# Designing a minibinder for a cyclophilin-like domain

How can a small helical protein grip a surface where oily and polar groups lie side by side? This site, on a cyclophilin-like domain-containing protein from Actinomycetes, mixes proline and aromatic rings with hydroxyls and charges. A binder must cover the nonpolar parts without stranding polar groups away from water.

Target sequence: MQIELTINDTLVTGDLYDHPVARELFELLPLELVFNDFNQVEKVAPLGSSLTLRGVPRADAPGPGEIGYYAPSQGLVLYYDSPGRWPGLVVMGQFDYDLNALRALPDGTRIRIAAAP

Starting binder, 71 residues: MREAAFEFFRGMFEDMGNSPDDIKEFIQSLRYFFSRFPGAIDVLEPLLPIIEKEGSPELAKAARKLYRELQ

Structure prediction before any mutation:
Amino acid sequence: MQIELTINDTLVTGDLYDHPVARELFELLPLELVFNDFNQVEKVAPLGSSLTLRGVPRADAPGPGEIGYYAPSQGLVLYYDSPGRWPGLVVMGQFDYDLNALRALPDGTRIRIAAAP
Amino acid sequence: MREAAFEFFRGMFEDMGNSPDDIKEFIQSLRYFFSRFPGAIDVLEPLLPIIEKEGSPELAKAARKLYRELQ
Repeated sequence: MQIELTINDTLVTGDLYDHPVARELFELLPLELVFNDFNQVEKVAPLGSSLTLRGVPRADAPGPGEIGYYAPSQGLVLYYDSPGRWPGLVVMGQFDYDLNALRALPDGTRIRIAAAP
Repeated sequence: MREAAFEFFRGMFEDMGNSPDDIKEFIQSLRYFFSRFPGAIDVLEPLLPIIEKEGSPELAKAARKLYRELQ
């Protein structure tokens, strides 16, 4: 499922993988969310609602350039490094952005996420 | 967020086994959550009486230890 992110007026291409949790997220698009850094691994935004965890591993290990969901916090995540494998992490998709630029984004950066035209 | 965390960890508790490895995984998944949200100790507080009544003595001991460490 093709998506676009808008990061500081930059259009970024990506996609959500084909599983039930990612399909549920896709149905919520468009979203505009506020991202903050966590642990120099990732940028996290609260999604504000729970996604239904089915058809995915109970634990997973997102990597750099991947989109994740952390169920205990309802967090949508853009990874620029690896968090390790943890229960409640779901690998959702990928995006094509400069990971050094992502790491450098200030806290409070607003990112729009939408289905690609 | 605290309600979603409670529901997730309660579900994990209900589905887990009682082996030492199962207990370790549960405690470490809580530690990971609290490393992200250190002020969210109230997620664990409602789980403690449930774990005391329905979980193994080993899990209850480990959960109480984690709670003390996070205070």

All structures here are modelled, so every effect on binding is a prediction, not a measurement. Each trial mutates the baseline, the best binder so far.

## Trial 1

What comes of histidine in place of Phe9, glutamine in place of Met12 and glutamate in place of Asp15?

Result: These first-helix mutations are predicted to be neutral. His9 still rests on target Pro72, Gln12 only grazes target Pro87, which methionine covered, and Glu15 just reaches target Arg58. This combination apparently tolerates added polarity.

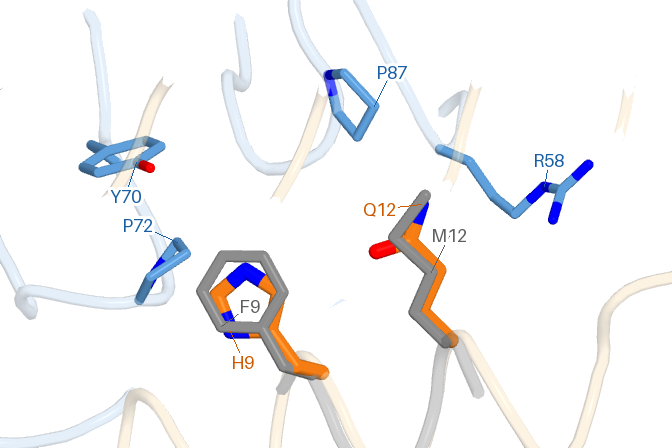
His9 and Gln12 near target Arg58, Tyr70, Pro72 and Pro87, with old side chains gray, new ones orange and target residues blue. Each close-up shows one of several predicted models, with close polar atoms joined by dashes; the text goes by what most predictions agree on, which may be fewer bonds.

## Trial 2

How does the binder fare with asparagine in place of Met1, tyrosine in place of Phe8 and glutamate in place of Arg36?

Result: It is a far poorer predicted binder. Asn1 loosens the contact with target Ser73. Tyr8 hydrogen-bonds to the backbone of target Gly88 but loses target Leu53 and Pro87. Glu36 turns a salt bridge with target Glu42 into a meeting of like charges. Any of these could contribute.

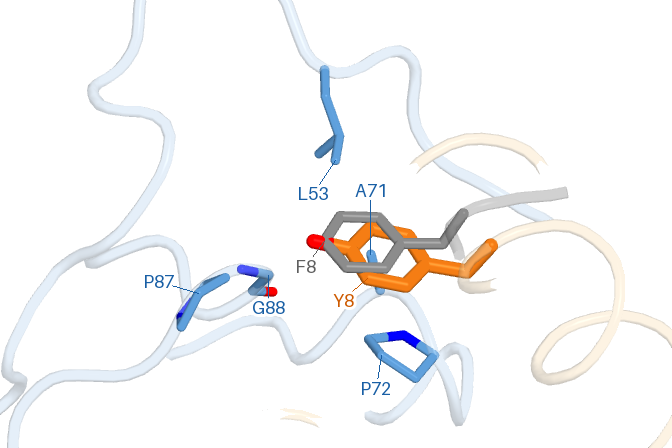
Tyrosine replacing Phe8, near target Leu53, Ala71, Pro72, Pro87 and Gly88.

## Trial 3

What about leucine in place of Met12?

Result: Predicted binding is essentially unchanged. Leucine keeps the contact with target Pro87 and adds one with target Arg58, suggesting that either nonpolar side chain serves here.

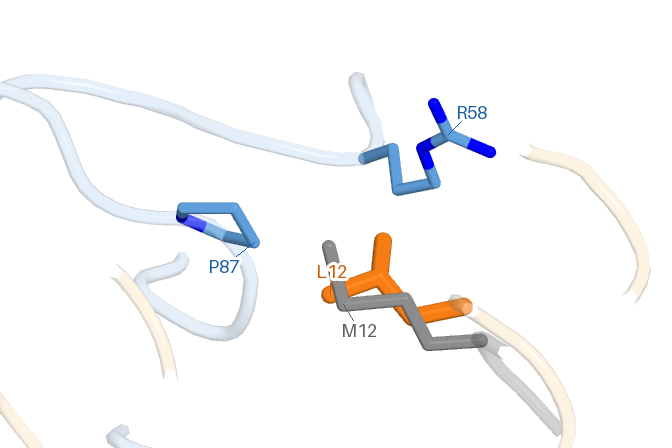
Leucine replacing Met12, near target Arg58 and Pro87.

## Trial 4

What follows from methionine in place of Phe8, arginine in place of Gln28 and asparagine in place of Ser35?

Result: The set is predicted to be strongly deleterious, and no reliable binding arrangement emerges. Phe8's ring nestled among target Leu53, Ala71, Pro72, Pro87 and Gly88, while the other two residues only brushed the target. Losing the ring is a plausible, unproven cause.

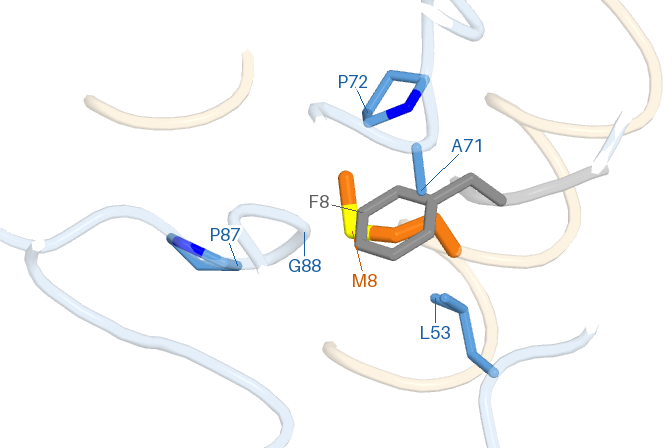
Methionine replacing Phe8, with target Leu53, Ala71, Pro72, Pro87 and Gly88.

## Trial 5

What happens with glutamine in place of Phe8, tyrosine in place of Phe9 and asparagine in place of Phe37?

Result: These mutations are predicted to weaken binding greatly, leaving the binder's placement uncertain. In the baseline, Phe8 and Phe9 cover target Pro72, and Phe37 meets target Ser73. Trading two rings for amides probably sacrifices nonpolar packing.

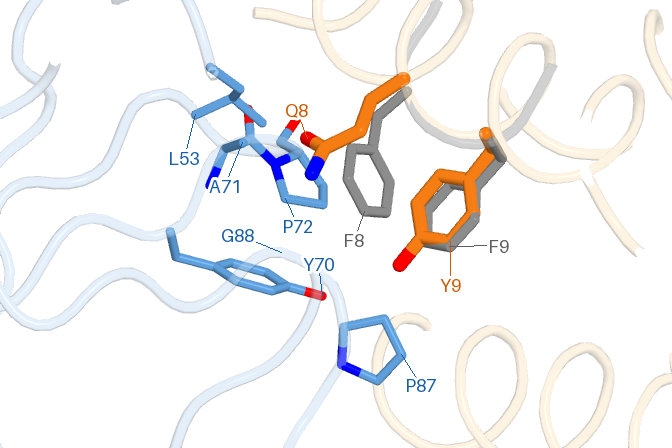
Gln8 and Tyr9, overlaid on the earlier pose, near target Pro72, Pro87 and Gly88.

## Trial 6

What is the effect of aspartate in place of Gln28?

Result: The variant is a better predicted binder and becomes the baseline. Both side chains, on the second helix, merely skim target Trp86, so the contacts do not explain the gain.

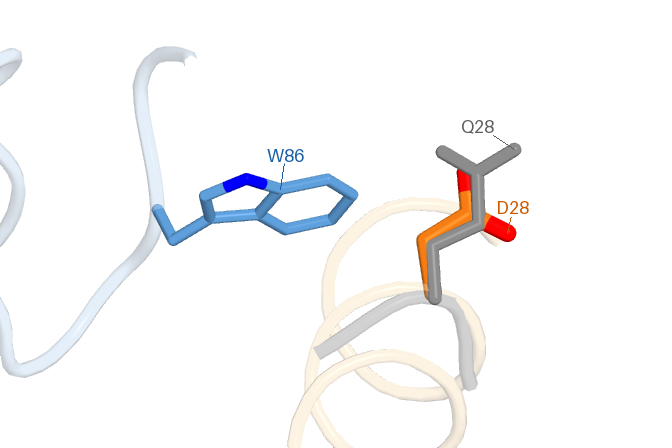
Aspartate replacing Gln28, beside target Trp86.

## Trial 7

What do lysine in place of Met1, leucine in place of Ala5 and valine in place of Phe8 do?

Result: They make a much poorer predicted binder, with no dependable placement. Ala5 lay close enough to target Pro72 for a backbone hydrogen bond, so leucine may crowd it. Valine may be too short to replace Phe8's ring, and lysine brings charge where Met1 met target Ser73.

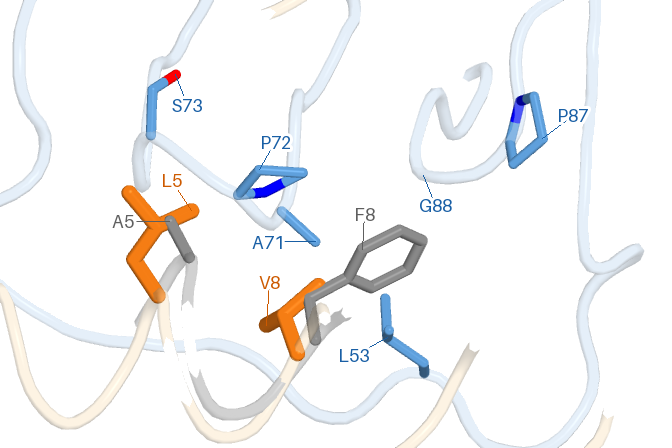
Val8 and Leu5, overlaid on the earlier pose, near target Ala71, Pro72, Ser73 and Pro87.

## Trial 8

What about alanine in place of Ser29?

Result: The mutation is predicted to be neutral. Both small residues sit against target Pro87, so the hydroxyl seems dispensable.

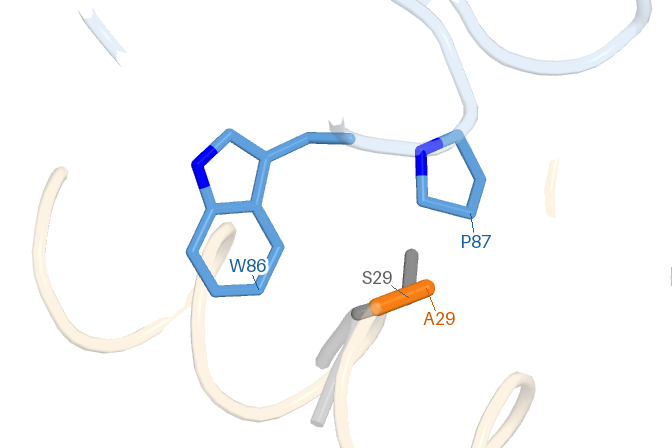
Alanine replacing Ser29, near target Trp86 and Pro87.

## Trial 9

What comes of serine in place of Ala5, tyrosine in place of Phe8 and phenylalanine in place of Tyr32?

Result: Together they are predicted to weaken binding sharply. Ser5 hydrogen-bonds to the backbone of target Pro72 but no longer packs there, while Phe32 retains target Tyr70 and Trp86. Tyr8 again gains a hydrogen bond to target Gly88 and loses target Pro87. Its hydroxyl may displace the ring, though this mutation is never tested alone.

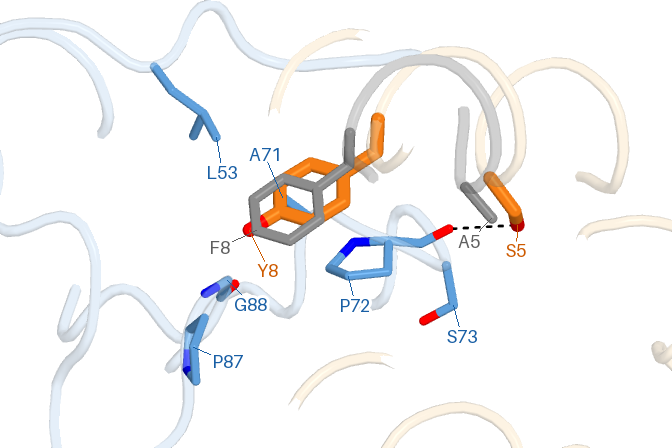
Tyr8 and Ser5 near target Pro72, Ser73, Pro87 and Gly88.

## Trial 10

How does tyrosine in place of Met1 fare?

Result: It is predicted to be deleterious. Either residue at the chain's start lies against target Ser73, so the contacts leave the loss unexplained.

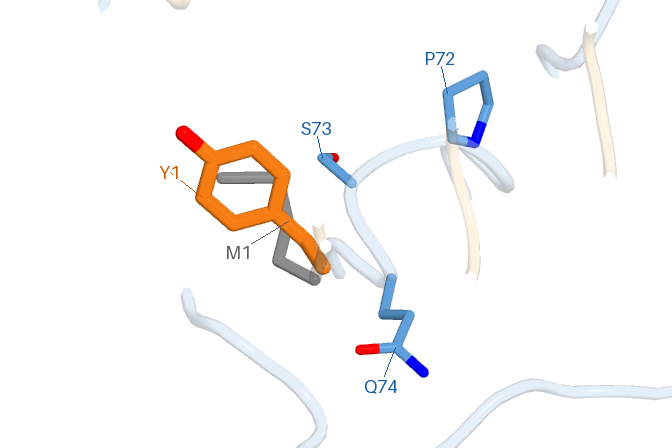
Tyrosine replacing Met1, near target Pro72, Ser73 and Gln74.

## Trial 11

What follows from glutamate in place of Asp15, aspartate in place of Glu54 and alanine in place of Ser56?

Result: Predicted binding stays about level. Position 15 loses a marginal touch on target Arg58, and the other two remain outside the interface, so little seems at stake.

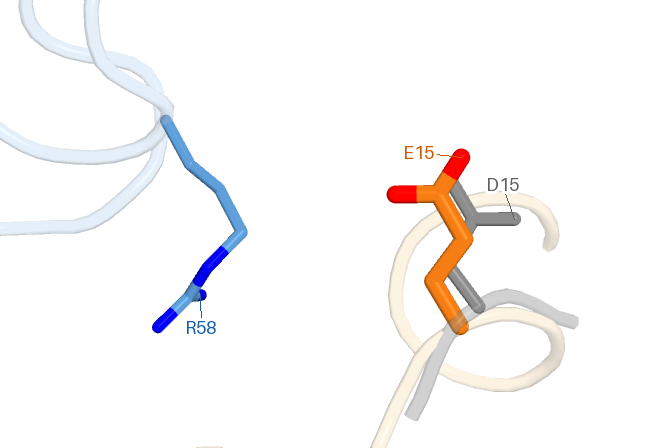
Glutamate replacing Asp15, with target Arg58.

## Trial 12

What happens with threonine in place of Ser35, tyrosine in place of Phe37 and glutamate in place of Pro46?

Result: The set is predicted to strengthen binding and joins Asp28 in the baseline. Tyr37, in a loop, keeps its ring against target Ser73 and adds a hydrogen bond to it. Binder Phe33 also reaches that serine, while binder Arg36 leaves target Tyr70. Neither Thr35 nor Glu46 makes steady contact. The hydrogen bond is an attractive explanation, but these mutations cannot be credited separately.

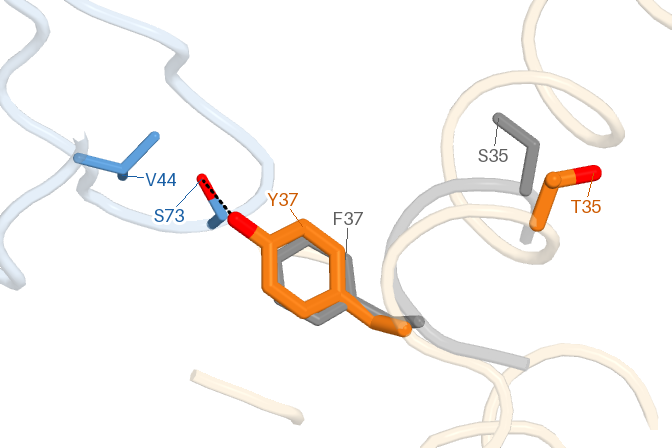
Tyr37 and Thr35 with target Val44 and Ser73.

## Trial 13

What do arginine in place of Phe9, tyrosine in place of Asp28 and glutamate in place of Tyr37 do?

Result: They are predicted to be severely deleterious, and the complex cannot be modelled with confidence. Charges replace the rings that covered target Pro72 and Ser73, and the previously helpful Asp28 is gone. Each could matter.

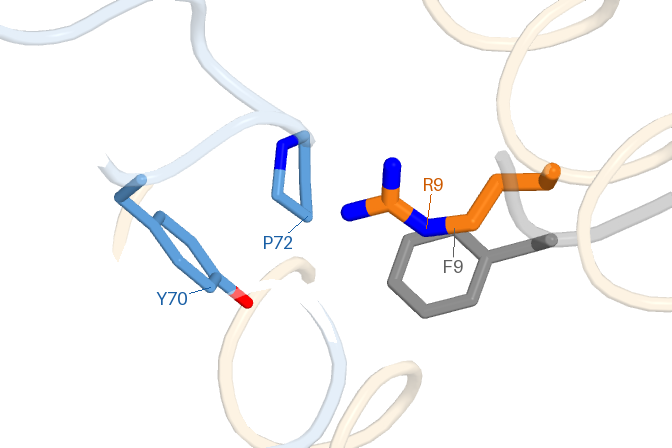
Arginine replacing Phe9, with target Tyr70 and Pro72.

## Trial 14

What is the effect of glutamate in place of Gly11?

Result: A neutral effect is predicted. Neither residue steadily touches the target, so the charge probably stays in water. Binder Phe8 picks up target Ala71, without evident benefit.

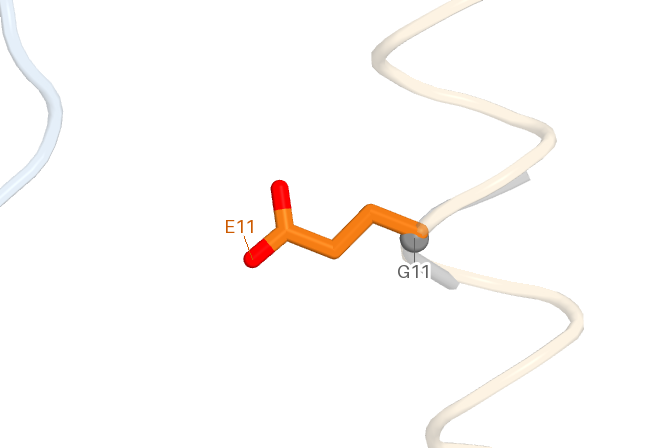
Glutamate replacing Gly11, with no target residue close enough to draw.

## Trial 15

How does glutamine in place of Tyr32 fare?

Result: The variant is a poorer predicted binder. Tyrosine lay against target Tyr70 and Trp86; glutamine keeps the tryptophan contact but trades packing on Tyr70 for a hydrogen bond. Binder Ala5, Ser29 and Phe33 also lose packing contacts, suggesting that the ring helps seat both helices.

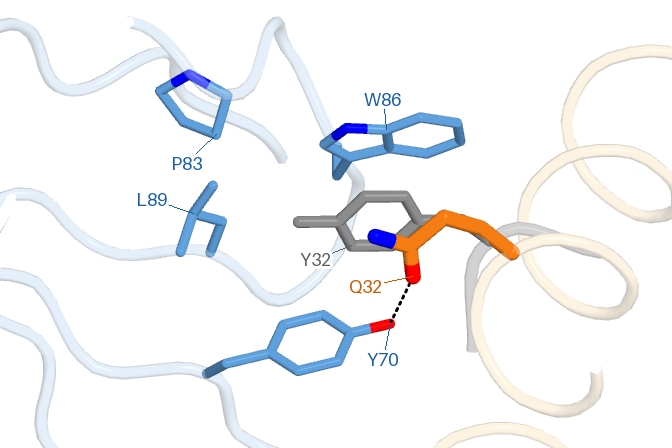
Glutamine replacing Tyr32, near target Tyr70, Pro83, Trp86 and Leu89.

## Trial 16

What comes of phenylalanine in place of Met12, tryptophan in place of Phe33 and lysine in place of Arg36?

Result: The combination is predicted to weaken binding substantially. Phe12 adds contact with target Arg58, and Lys36 keeps the salt bridge to target Glu42 while reaching target Tyr70. Trp33, however, loses Tyr70. The larger rings may fit poorly, but the cause is unresolved.

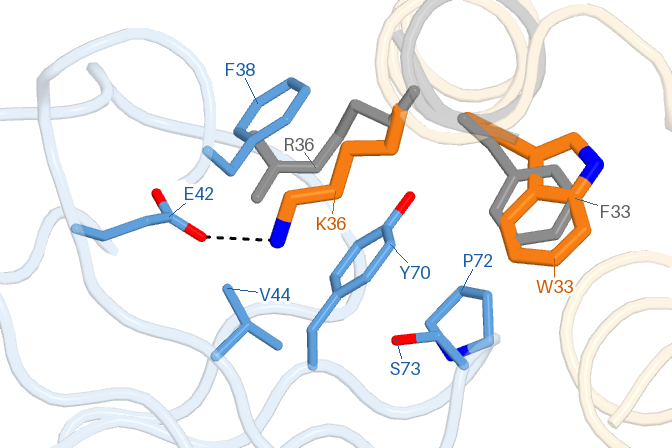
Lys36 and Trp33 near target Phe38, Glu42, Tyr70, Pro72 and Ser73.

## What does this target want?

The best design comes from trial 12 and carries Asp28, Thr35, Tyr37 and Glu46. It is a far better predicted binder than the start, with a confidently modelled interface.

Final binder: MREAAFEFFRGMFEDMGNSPDDIKEFIDSLRYFFTRYPGAIDVLEELLPIIEKEGSPELAKAARKLYRELQ

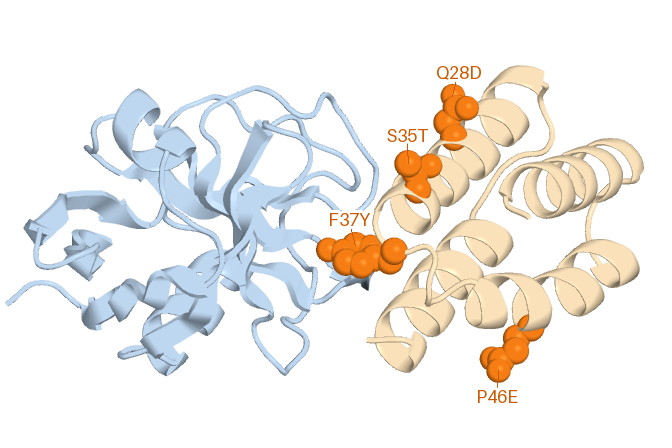
The final complex, with target pale blue, binder pale orange and mutated side chains as orange spheres.

The predictions favor aromatic rings over the target's prolines and aromatics: binder Phe8 against Pro72, Pro87 and Gly88, binder Tyr32 against Tyr70 and Trp86, and binder Phe33 against Tyr70, Pro72 and Ser73. Every variant replacing Phe8 fares much worse, although each carries other mutations too.

Around this core, the favored binder keeps Met1, a small Ala5 and Asp28, and offers Tyr37's hydroxyl to target Ser73. Binder Arg36 and Glu25 pair with target Glu42 and Arg58, respectively. Binder positions 11, 12, 15 and 29 tolerate the conservative or surface changes seen in the neutral trials.

The predictions argue against tyrosine at position 1 and against giving up ring packing for a hydrogen bond. More tentatively, they discourage extra bulk at positions 5 and 33, charges at 9 and 37, and an acid facing target Glu42.